The target is acyl carrier protein: MQTRDDIFNTLRDALVELFELDPARVSLESNLYQDLEIDSIDAVDLIDHIKRQTGKKIAAEEFKSVRTVGDVVEAVYRLVQPAA

The starting binder is a nanobody, numbered sequentially along its chain: QLQLVESGGGLVQAGGSMRLSCAASGTSDIIVAGWHRQAPGKQRELVAKIKGDSTTYDDSVKGRFTISRDNTKNTVYLQMNSLKVEDTAVYYCAASPDFDPWGAYWGQGTQVTVSS

Predicted starting complex, target first:
């Protein structure tokens, strides 16, 4: 089972590689747009990455409330859990 | 609501030039826009983005491609010069009327084929 820490580390590495971010700027509290300057055009690449990593279908509506790196981690965590 | 229509794709010889257009219509103005591409068997990748006066390019196209926009026509352009066979892909326009990271609208895609 993938932990939230595992998901965060993978996500941080992806953000650094996809968007050339300084890893020190990436924390759970980092706001995707306001702190990391990730906009809706950049977010396409992030969604594509998450689809590849998880093998799961992702609807943009499931991410409508996601604003921080921690929100992404939680959303991915829920995607990879067995159905309740 | 935005509707995006791409045009300008087709067949071009290596070394040639082509300009893609992305016309936006609807009730909203564009805040940020970009072009992605997907070659056969490859992952979709961001090619260029424009937000205000700021532009960003993938390293593989820097110096060859220019993204621009005409706000009076609500249209985004991708000027592609010095085309290579490796630039062959379906090119997708994306645009958003706000800063919400999950709310981009997409065009249907236009094929660009670069022949040797």
């Amino acid at each position: 089972m993938q932990t939230r820490d595992d998901i965060f580390n993978t996500l941080r590495d992806a953000l650094v590689e996809l968007f050339e971010l300084d890893p020190a700027r990436v924390s759970l509290e980092s706001n995707l747009y306001q702190d990391l300057e990730i906009d809706s055009i950049d977010a396409v690449d992030l969604i594509d990455h998450i689809k590849r990593q998880t093998g799961k279908k992702i609807a943009a509506e499931e991410f409508k409330s996601v604003r921080t790196v921690g929100d992404v981690v939680e959303a991915v965590y829920r995607l990879v859990q067995p159905a309740a | 609501q935005l509707q995006l229509v791409e045009s300008g794709g087709g067949l071009v010889q290596a070394g040639g030039s082509m300009r893609l257009s992305c016309a936006a219509s609807g009730t909203s103005d564009i805040i940020v826009a970009g072009w992605h591409r997907q070659a056969p068997g490859k992952q979709r990748e961001l090619v260029a983005k424009i937000k205000g006066d700021s532009t960003t390019y993938d390293d593989s196209v820097k110096g060859r491609f220019t993204i621009s926009r005409d706000n009076t026509k609500n249209t985004v352009y991708l000027q592609m010069n010095s085309l290579k066979v490796e630039d062959t892909a379906v090119y997708y326009c994306a645009a958003s009327p706000d800063f919400d990271p999950w709310g981009a609208y997409w065009g249907q895609g236009t094929q660009v084929t670069v022949s040797s």

All structures and binding outcomes here are computational predictions, and none has been measured in an experiment.

Problem: The binder's Phe99 rests against target Tyr33, and its Ala104, also in the CDR3 loop, against target Ser40. What does Phe99Val/Ala104Val do?

Solution: Predicted binding is essentially unchanged, so the starting sequence remains the working design. Val104 reaches target Val44 as well as Ser40, while Val99 finds no lasting partner. The gain and the loss may cancel.

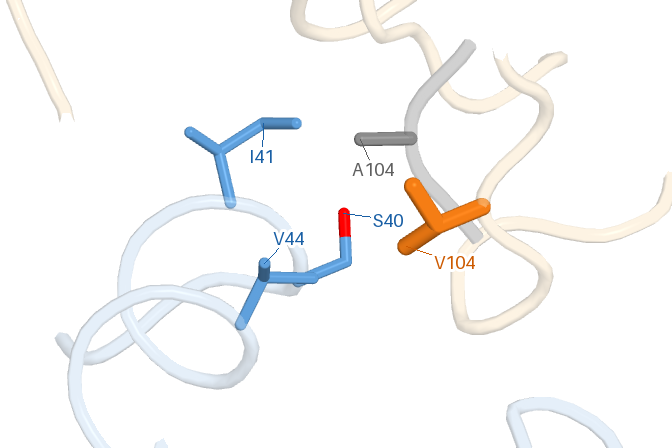
Ala104Val is shown with the old side chain in gray, the new one in orange, and target Ser40, Ile41 and Val44 in blue. Here and below, any dashes link polar atoms that lie close in one sampled model; the text follows the consensus of the predictions, so the two can differ.

Problem: Gly34 in CDR1 grazes target Ile41, and Lys51 in CDR2 forms a salt bridge with target Asp39. How does Gly34Trp/Lys51Leu fare?

Solution: The variant is far inferior by the score and cannot be placed reliably on the target. Leucine cannot form a salt bridge, and tryptophan may not fit where glycine sat, so either substitution could be responsible.

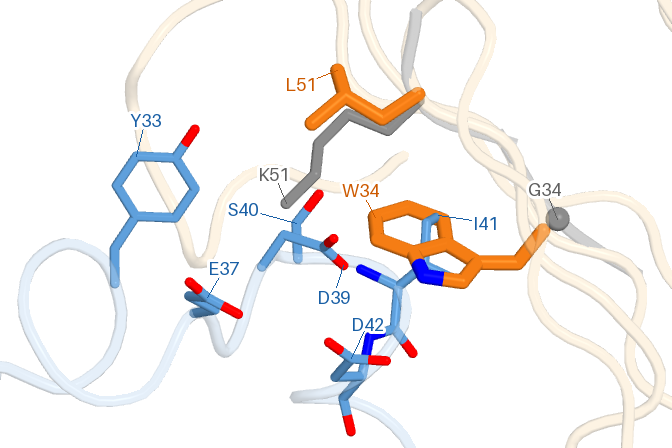
Gly34Trp/Lys51Leu is overlaid on the working design's pose, near target Asp39, Ile41 and Asp42.

Problem: The binder's Gly34 and Ala95 both lie just within reach of target Ile41. What follows from Gly34Ala/Ala95Arg?

Solution: Predicted binding is reduced, and the modelled complex is too uncertain to supply contacts. A long, charged arginine may be a poor neighbor for the target's nonpolar Ile41, though the alanine could also contribute.

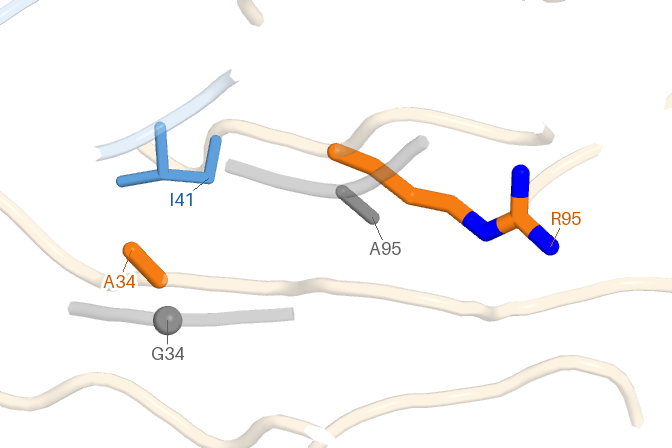
Gly34Ala/Ala95Arg appears beside target Ile41.

Problem: Binder Lys51 pairs with target Asp39. Trp102 in CDR3 nestles among target Leu32, Ala43, Ile47, Phe63, Lys64 and Val66, hydrogen bonding to the backbone of Phe63 and Val66. What happens with Lys51Leu/Trp102Tyr?

Solution: This variant is expected to be a weaker binder. No dependable pose emerges. The charge at position 51 is gone, and tyrosine's smaller, more polar ring may fill the largely hydrophobic pocket less well.

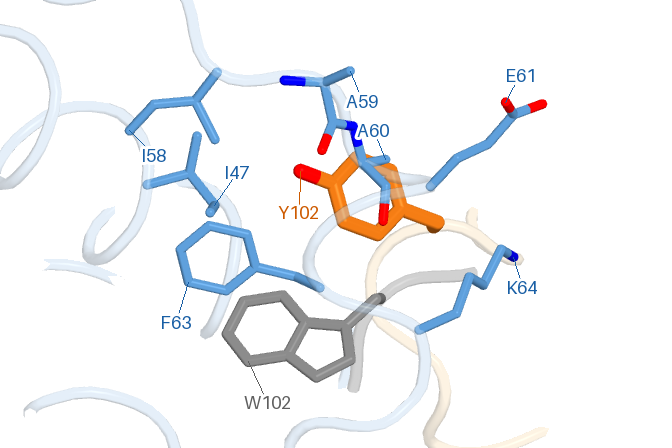
Trp102Tyr is superimposed on the working design's pose, near target Ile47, Phe63 and Lys64.

Problem: Lys51Arg/Phe99Pro alters the binder's salt bridge to target Asp39 and its aromatic contact with target Tyr33. How does it compare?

Solution: It is superior by the score and becomes the working design. Arg51 keeps the salt bridge, and Pro99 still lies against target Tyr33. The binder's backbone at Asp98 and Pro99 now hydrogen bonds to target Ser40. Proline may hold the loop in a shape that suits these bonds, although its effect cannot be separated from the arginine's.

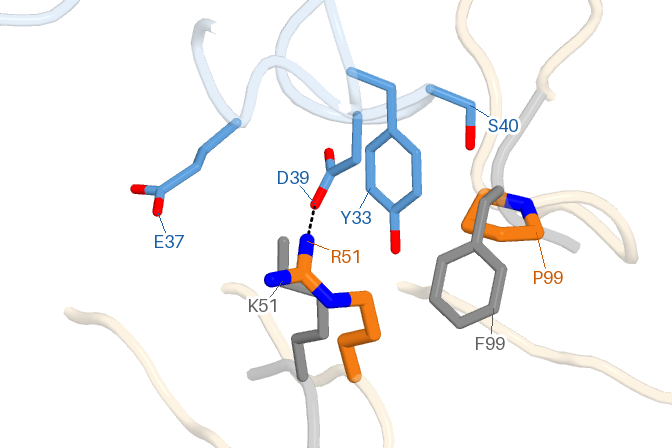
Lys51Arg/Phe99Pro is drawn with target Tyr33, Glu37, Asp39 and Ser40.

Problem: Lys49 in CDR2 lies against target Ile41 and forms salt bridges with Asp39 and Asp42, while binder Pro101 touches target Leu32. What is the effect of Lys49Arg/Pro101Asn?

Solution: Predicted binding is greatly reduced, with no trustworthy pose. Arginine preserves the charge, so either the site needs lysine's particular shape or asparagine suits the loop poorly, and perhaps both.

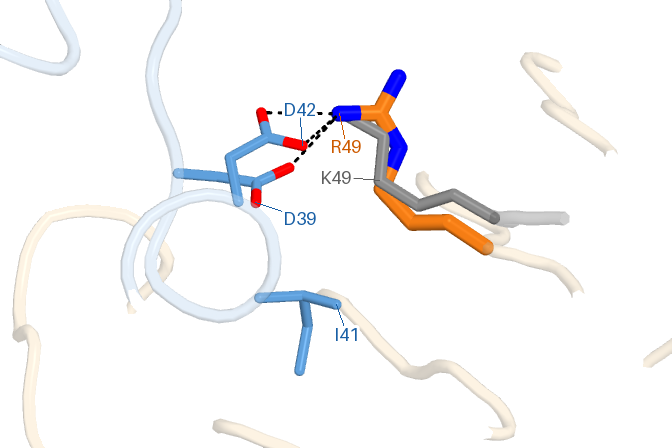
Lys49Arg is shown by target Asp39, Ile41 and Asp42.

Problem: Binder Arg51 pairs with target Asp39, and Ser96 in CDR3 brushes target Ser40. Where does Arg51Lys/Ser96Val lead?

Solution: The result is expected to be a much weaker binder, and its placement is uncertain. Lysine formed the salt bridge in the starting design, which casts some suspicion on valine, a branched side chain with no hydroxyl to offer the target's serine.

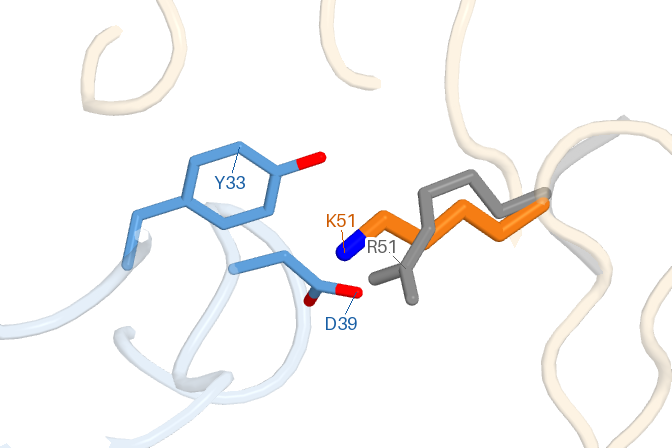
Arg51Lys is laid onto the working design's pose beside target Tyr33 and Asp39.

Problem: Val32 in CDR1 contacts target Ile41, and binder Lys49 bridges target Asp39 and Asp42. What comes of Val32Leu/Lys49His?

Solution: By the score it is far inferior, and no clear binding arrangement is found. Histidine is shorter than lysine and mostly uncharged, so it probably cannot sustain the salt bridges. Leucine's share is unknown.

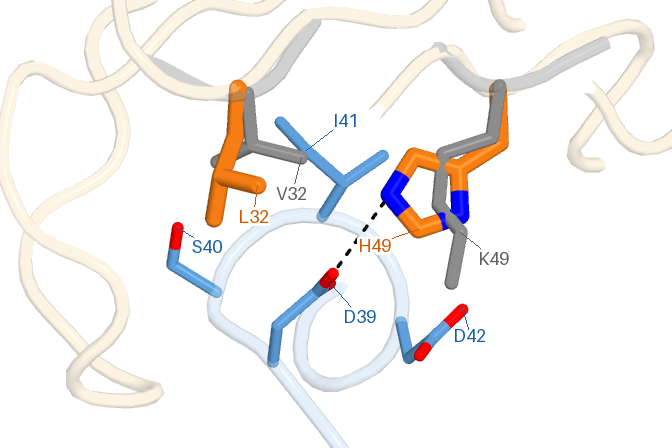
Val32Leu/Lys49His appears with target Asp39, Ser40, Ile41 and Asp42.

Problem: Binder Gly34 skims target Ile41, while Pro99 touches target Tyr33 and shares a backbone hydrogen bond with target Ser40. How does Gly34Ala/Pro99Arg perform?

Solution: Predicted binding is reduced. Ala34 settles against target Ile41 and Arg99 still meets target Tyr33, but the backbone bonds from positions 98 and 99 to target Ser40 disappear. A new bond to that serine from binder Ser96 apparently does not compensate.

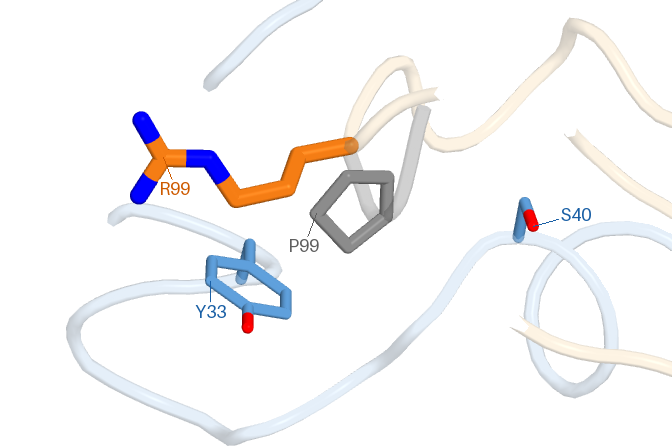
Pro99Arg is drawn next to target Tyr33 and Ser40.

Problem: Binder Val32 leans on target Ile41, and Trp102 occupies the pocket around target Phe63. What does Val32Phe/Trp102Tyr bring?

Solution: A much weaker binder is expected, with no reliable pose to inspect. Phenylalanine may crowd the target's Ile41 while tyrosine underfills the pocket. Tyr102 has now accompanied a loss twice, though never alone.

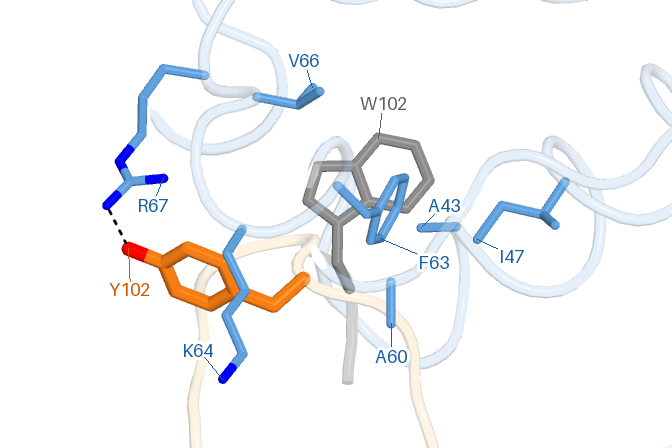
Trp102Tyr is shown among target Ala43, Ile47, Phe63 and Val66.

Problem: Val32Tyr/Lys49Phe puts aromatic rings where the binder meets target Ile41 and the flanking Asp39 and Asp42. What is the result?

Solution: Predicted binding is sharply reduced, and the contacts cannot be read with confidence. Phenylalanine offers the aspartates no countercharge, and tyrosine may be too large for valine's place.

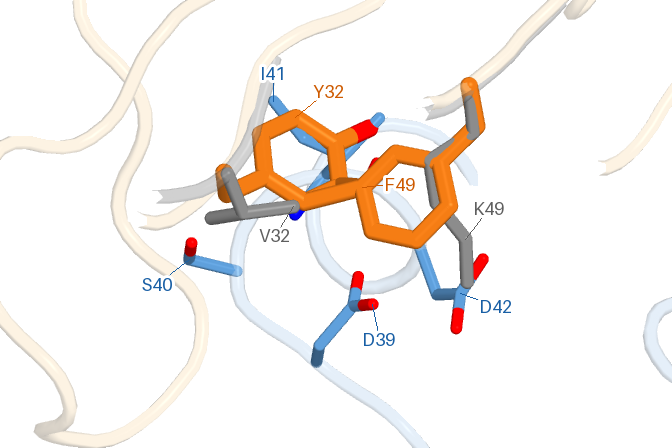
Val32Tyr/Lys49Phe is overlaid on the working design's pose by target Asp39, Ile41 and Asp42.

Problem: Binder Pro101 touches target Leu32, and Ala104 only just reaches target Ser40, Ile41 and Val44. How does Pro101Arg/Ala104Val turn out?

Solution: It is far superior by the score and becomes the working design. Val104 packs against those same neighbors, binder Leu46 meets target Ile41, and Ser96 hydrogen bonds to target Ser40. Yet Trp102 loses its bonds to the target backbone, and Arg101 sits near the like charge of target Arg67, so the arginine's own contacts do not explain the gain. Closer packing may help, but Val104 brought no net benefit alongside Phe99Val, suggesting that the rest of the loop matters.

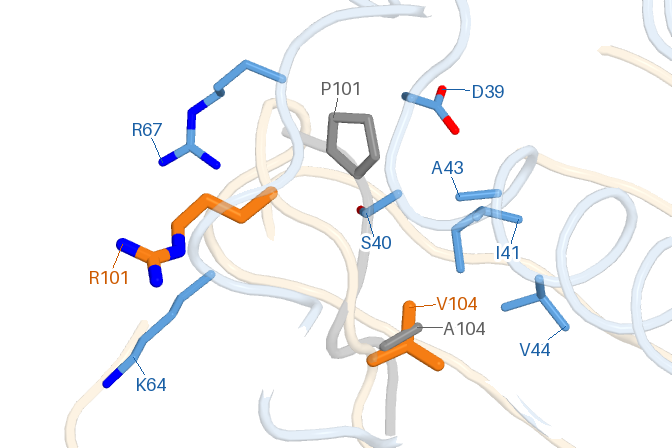
Pro101Arg/Ala104Val appears with target Ser40, Ile41, Val44 and Arg67.

Problem: Binder Gly34 lies at the edge of target Ile41, and Ser96 now bonds to target Ser40. What happens with Gly34Gln/Ser96Phe?

Solution: The variant is expected to bind much more weakly and has no well-defined pose. Phenylalanine removes the hydrogen-bonding hydroxyl, and both substitutions add bulk where there is probably little room.

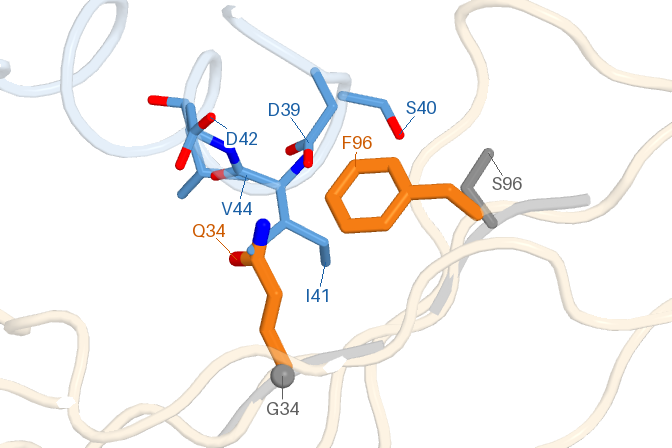
Gly34Gln/Ser96Phe is superimposed on the working design's pose, near target Ser40, Ile41 and Val44.

Problem: Binder Lys49 pairs with target Asp39 and Asp42, while Arg101 lies close to target Arg67. What does Lys49Phe/Arg101Ser do?

Solution: Predicted binding is greatly reduced, and the binder's position is unresolved. Any relief of repulsion at position 101 seems outweighed by removing the lysine, a reading consistent with each earlier substitution of Lys49.

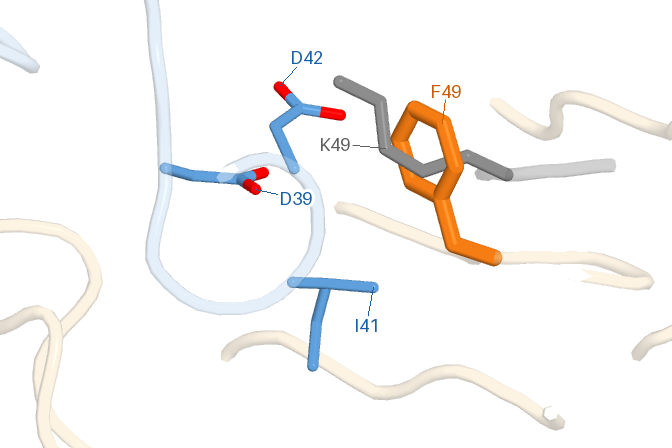
Lys49Phe is drawn beside target Asp39, Ile41 and Asp42.

Problem: Binder Arg51 pairs with target Asp39, and Pro99 engages target Tyr33 and Ser40. How does restoring the starting residues, Arg51Lys/Pro99Phe, compare?

Solution: It is far inferior by the score. Lys51 retains the salt bridge, but Phe99 makes no stable contact, and its backbone bond to target Ser40 is absent. This points toward a role for proline in shaping the loop, without excluding a benefit from Arg51.

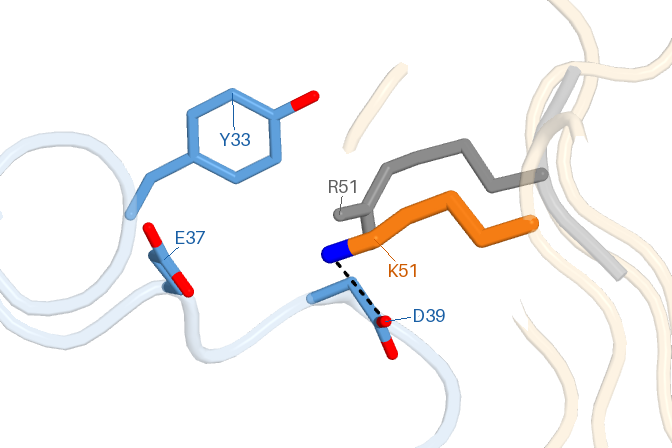
Arg51Lys is shown with target Tyr33, Glu37 and Asp39.

Problem: Binder Val32 touches target Ile41, while Asp100 in CDR3 rests on target Tyr33 and hydrogen bonds to target Gln34. What follows from Val32Ile/Asp100Asn?

Solution: A weaker binder is expected. Ile32 additionally touches target Asp39, and binder Arg51 trades its salt bridge there for a hydrogen bond to target Tyr33. Asn100 keeps the tyrosine contact but not the bond to target Gln34. Even conservative substitutions seem able to disturb this polar network.

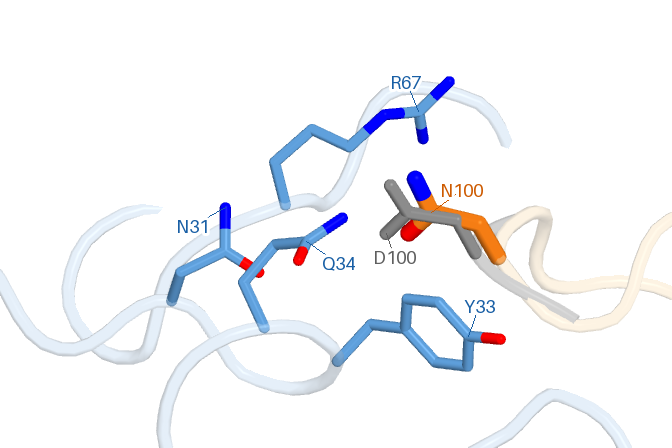
Asp100Asn appears near target Asn31, Tyr33, Gln34 and Arg67.

Problem: Ala33 in CDR1 has only glancing contact with target Ile41, and binder Arg101 neighbors target Arg67. What is the effect of Ala33Asn/Arg101Trp?

Solution: Predicted binding is much reduced. Trp101 spreads across target Leu32, Tyr33, Ile38, Asp39 and Arg67, while Asn33 has no steady partner. The whole binder shifts, separating its Val32 from target Ile41 and its His36 from target Val44. The new contacts probably come at the expense of the established fit.

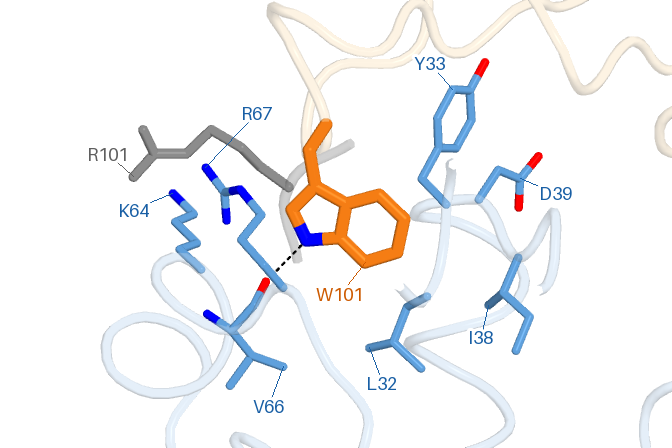
Arg101Trp is drawn among target Leu32, Tyr33, Ile38 and Arg67.

Problem: Binder Arg101 sits by target Arg67, and Trp102 fills the target's hydrophobic pocket. What if they trade places, as Arg101Trp/Trp102Arg?

Solution: The swap is far inferior by the score. Trp101 takes over much of the pocket but misses target Ile47 and Val72, and Arg102 now lies near target Arg67. Hydrogen bonds from binder Ser96 and Asp100 are lost, suggesting that entering the pocket from position 101 distorts the loop.

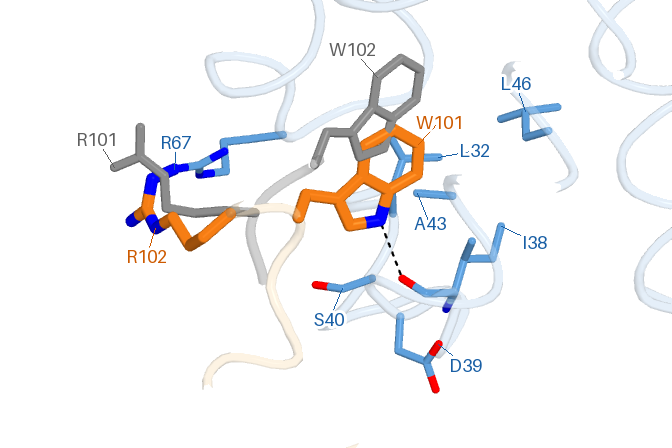
Arg101Trp/Trp102Arg is shown with target Leu32, Ile38, Ala43, Leu46 and Arg67.

The best design carries Lys51Arg/Phe99Pro/Pro101Arg/Ala104Val and is expected to be a much stronger binder than the starting nanobody: QLQLVESGGGLVQAGGSMRLSCAASGTSDIIVAGWHRQAPGKQRELVAKIRGDSTTYDDSVKGRFTISRDNTKNTVYLQMNSLKVEDTAVYYCAASPDPDRWGVYWGQGTQVTVSS

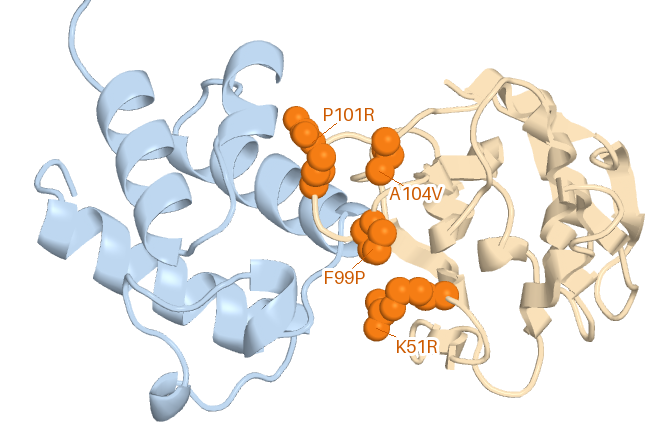
The final complex has the target in pale blue, the binder in pale orange, and side chains that differ from the start as orange spheres.

The predictions favor a binder with tryptophan at 102 for the target pocket of Leu32, Ala43, Leu46, Ile47, Phe63, Val66 and Val72, and with lysine at 49 and arginine at 51 for the target's acidic Asp39 and Asp42 patch. Compact valines at 32 and 104, supported by framework His36, Leu46 and Trp106, cover target Ile41 and Val44, while framework Arg44 pairs with target Asp48. In CDR3, Ser96, Pro99 and Asp100 supply hydrogen bonds and packing around target Ser40, Tyr33 and Gln34. Arginine at 101 belongs to the favored combination for reasons that remain unclear.

Because substitutions came in pairs, individual preferences are inferences. With that caution, the predictions favor keeping the CDR2 charges and the loop's proline at 99, avoiding added bulk at binder positions 32, 34 and 96, and neither shrinking nor moving Trp102.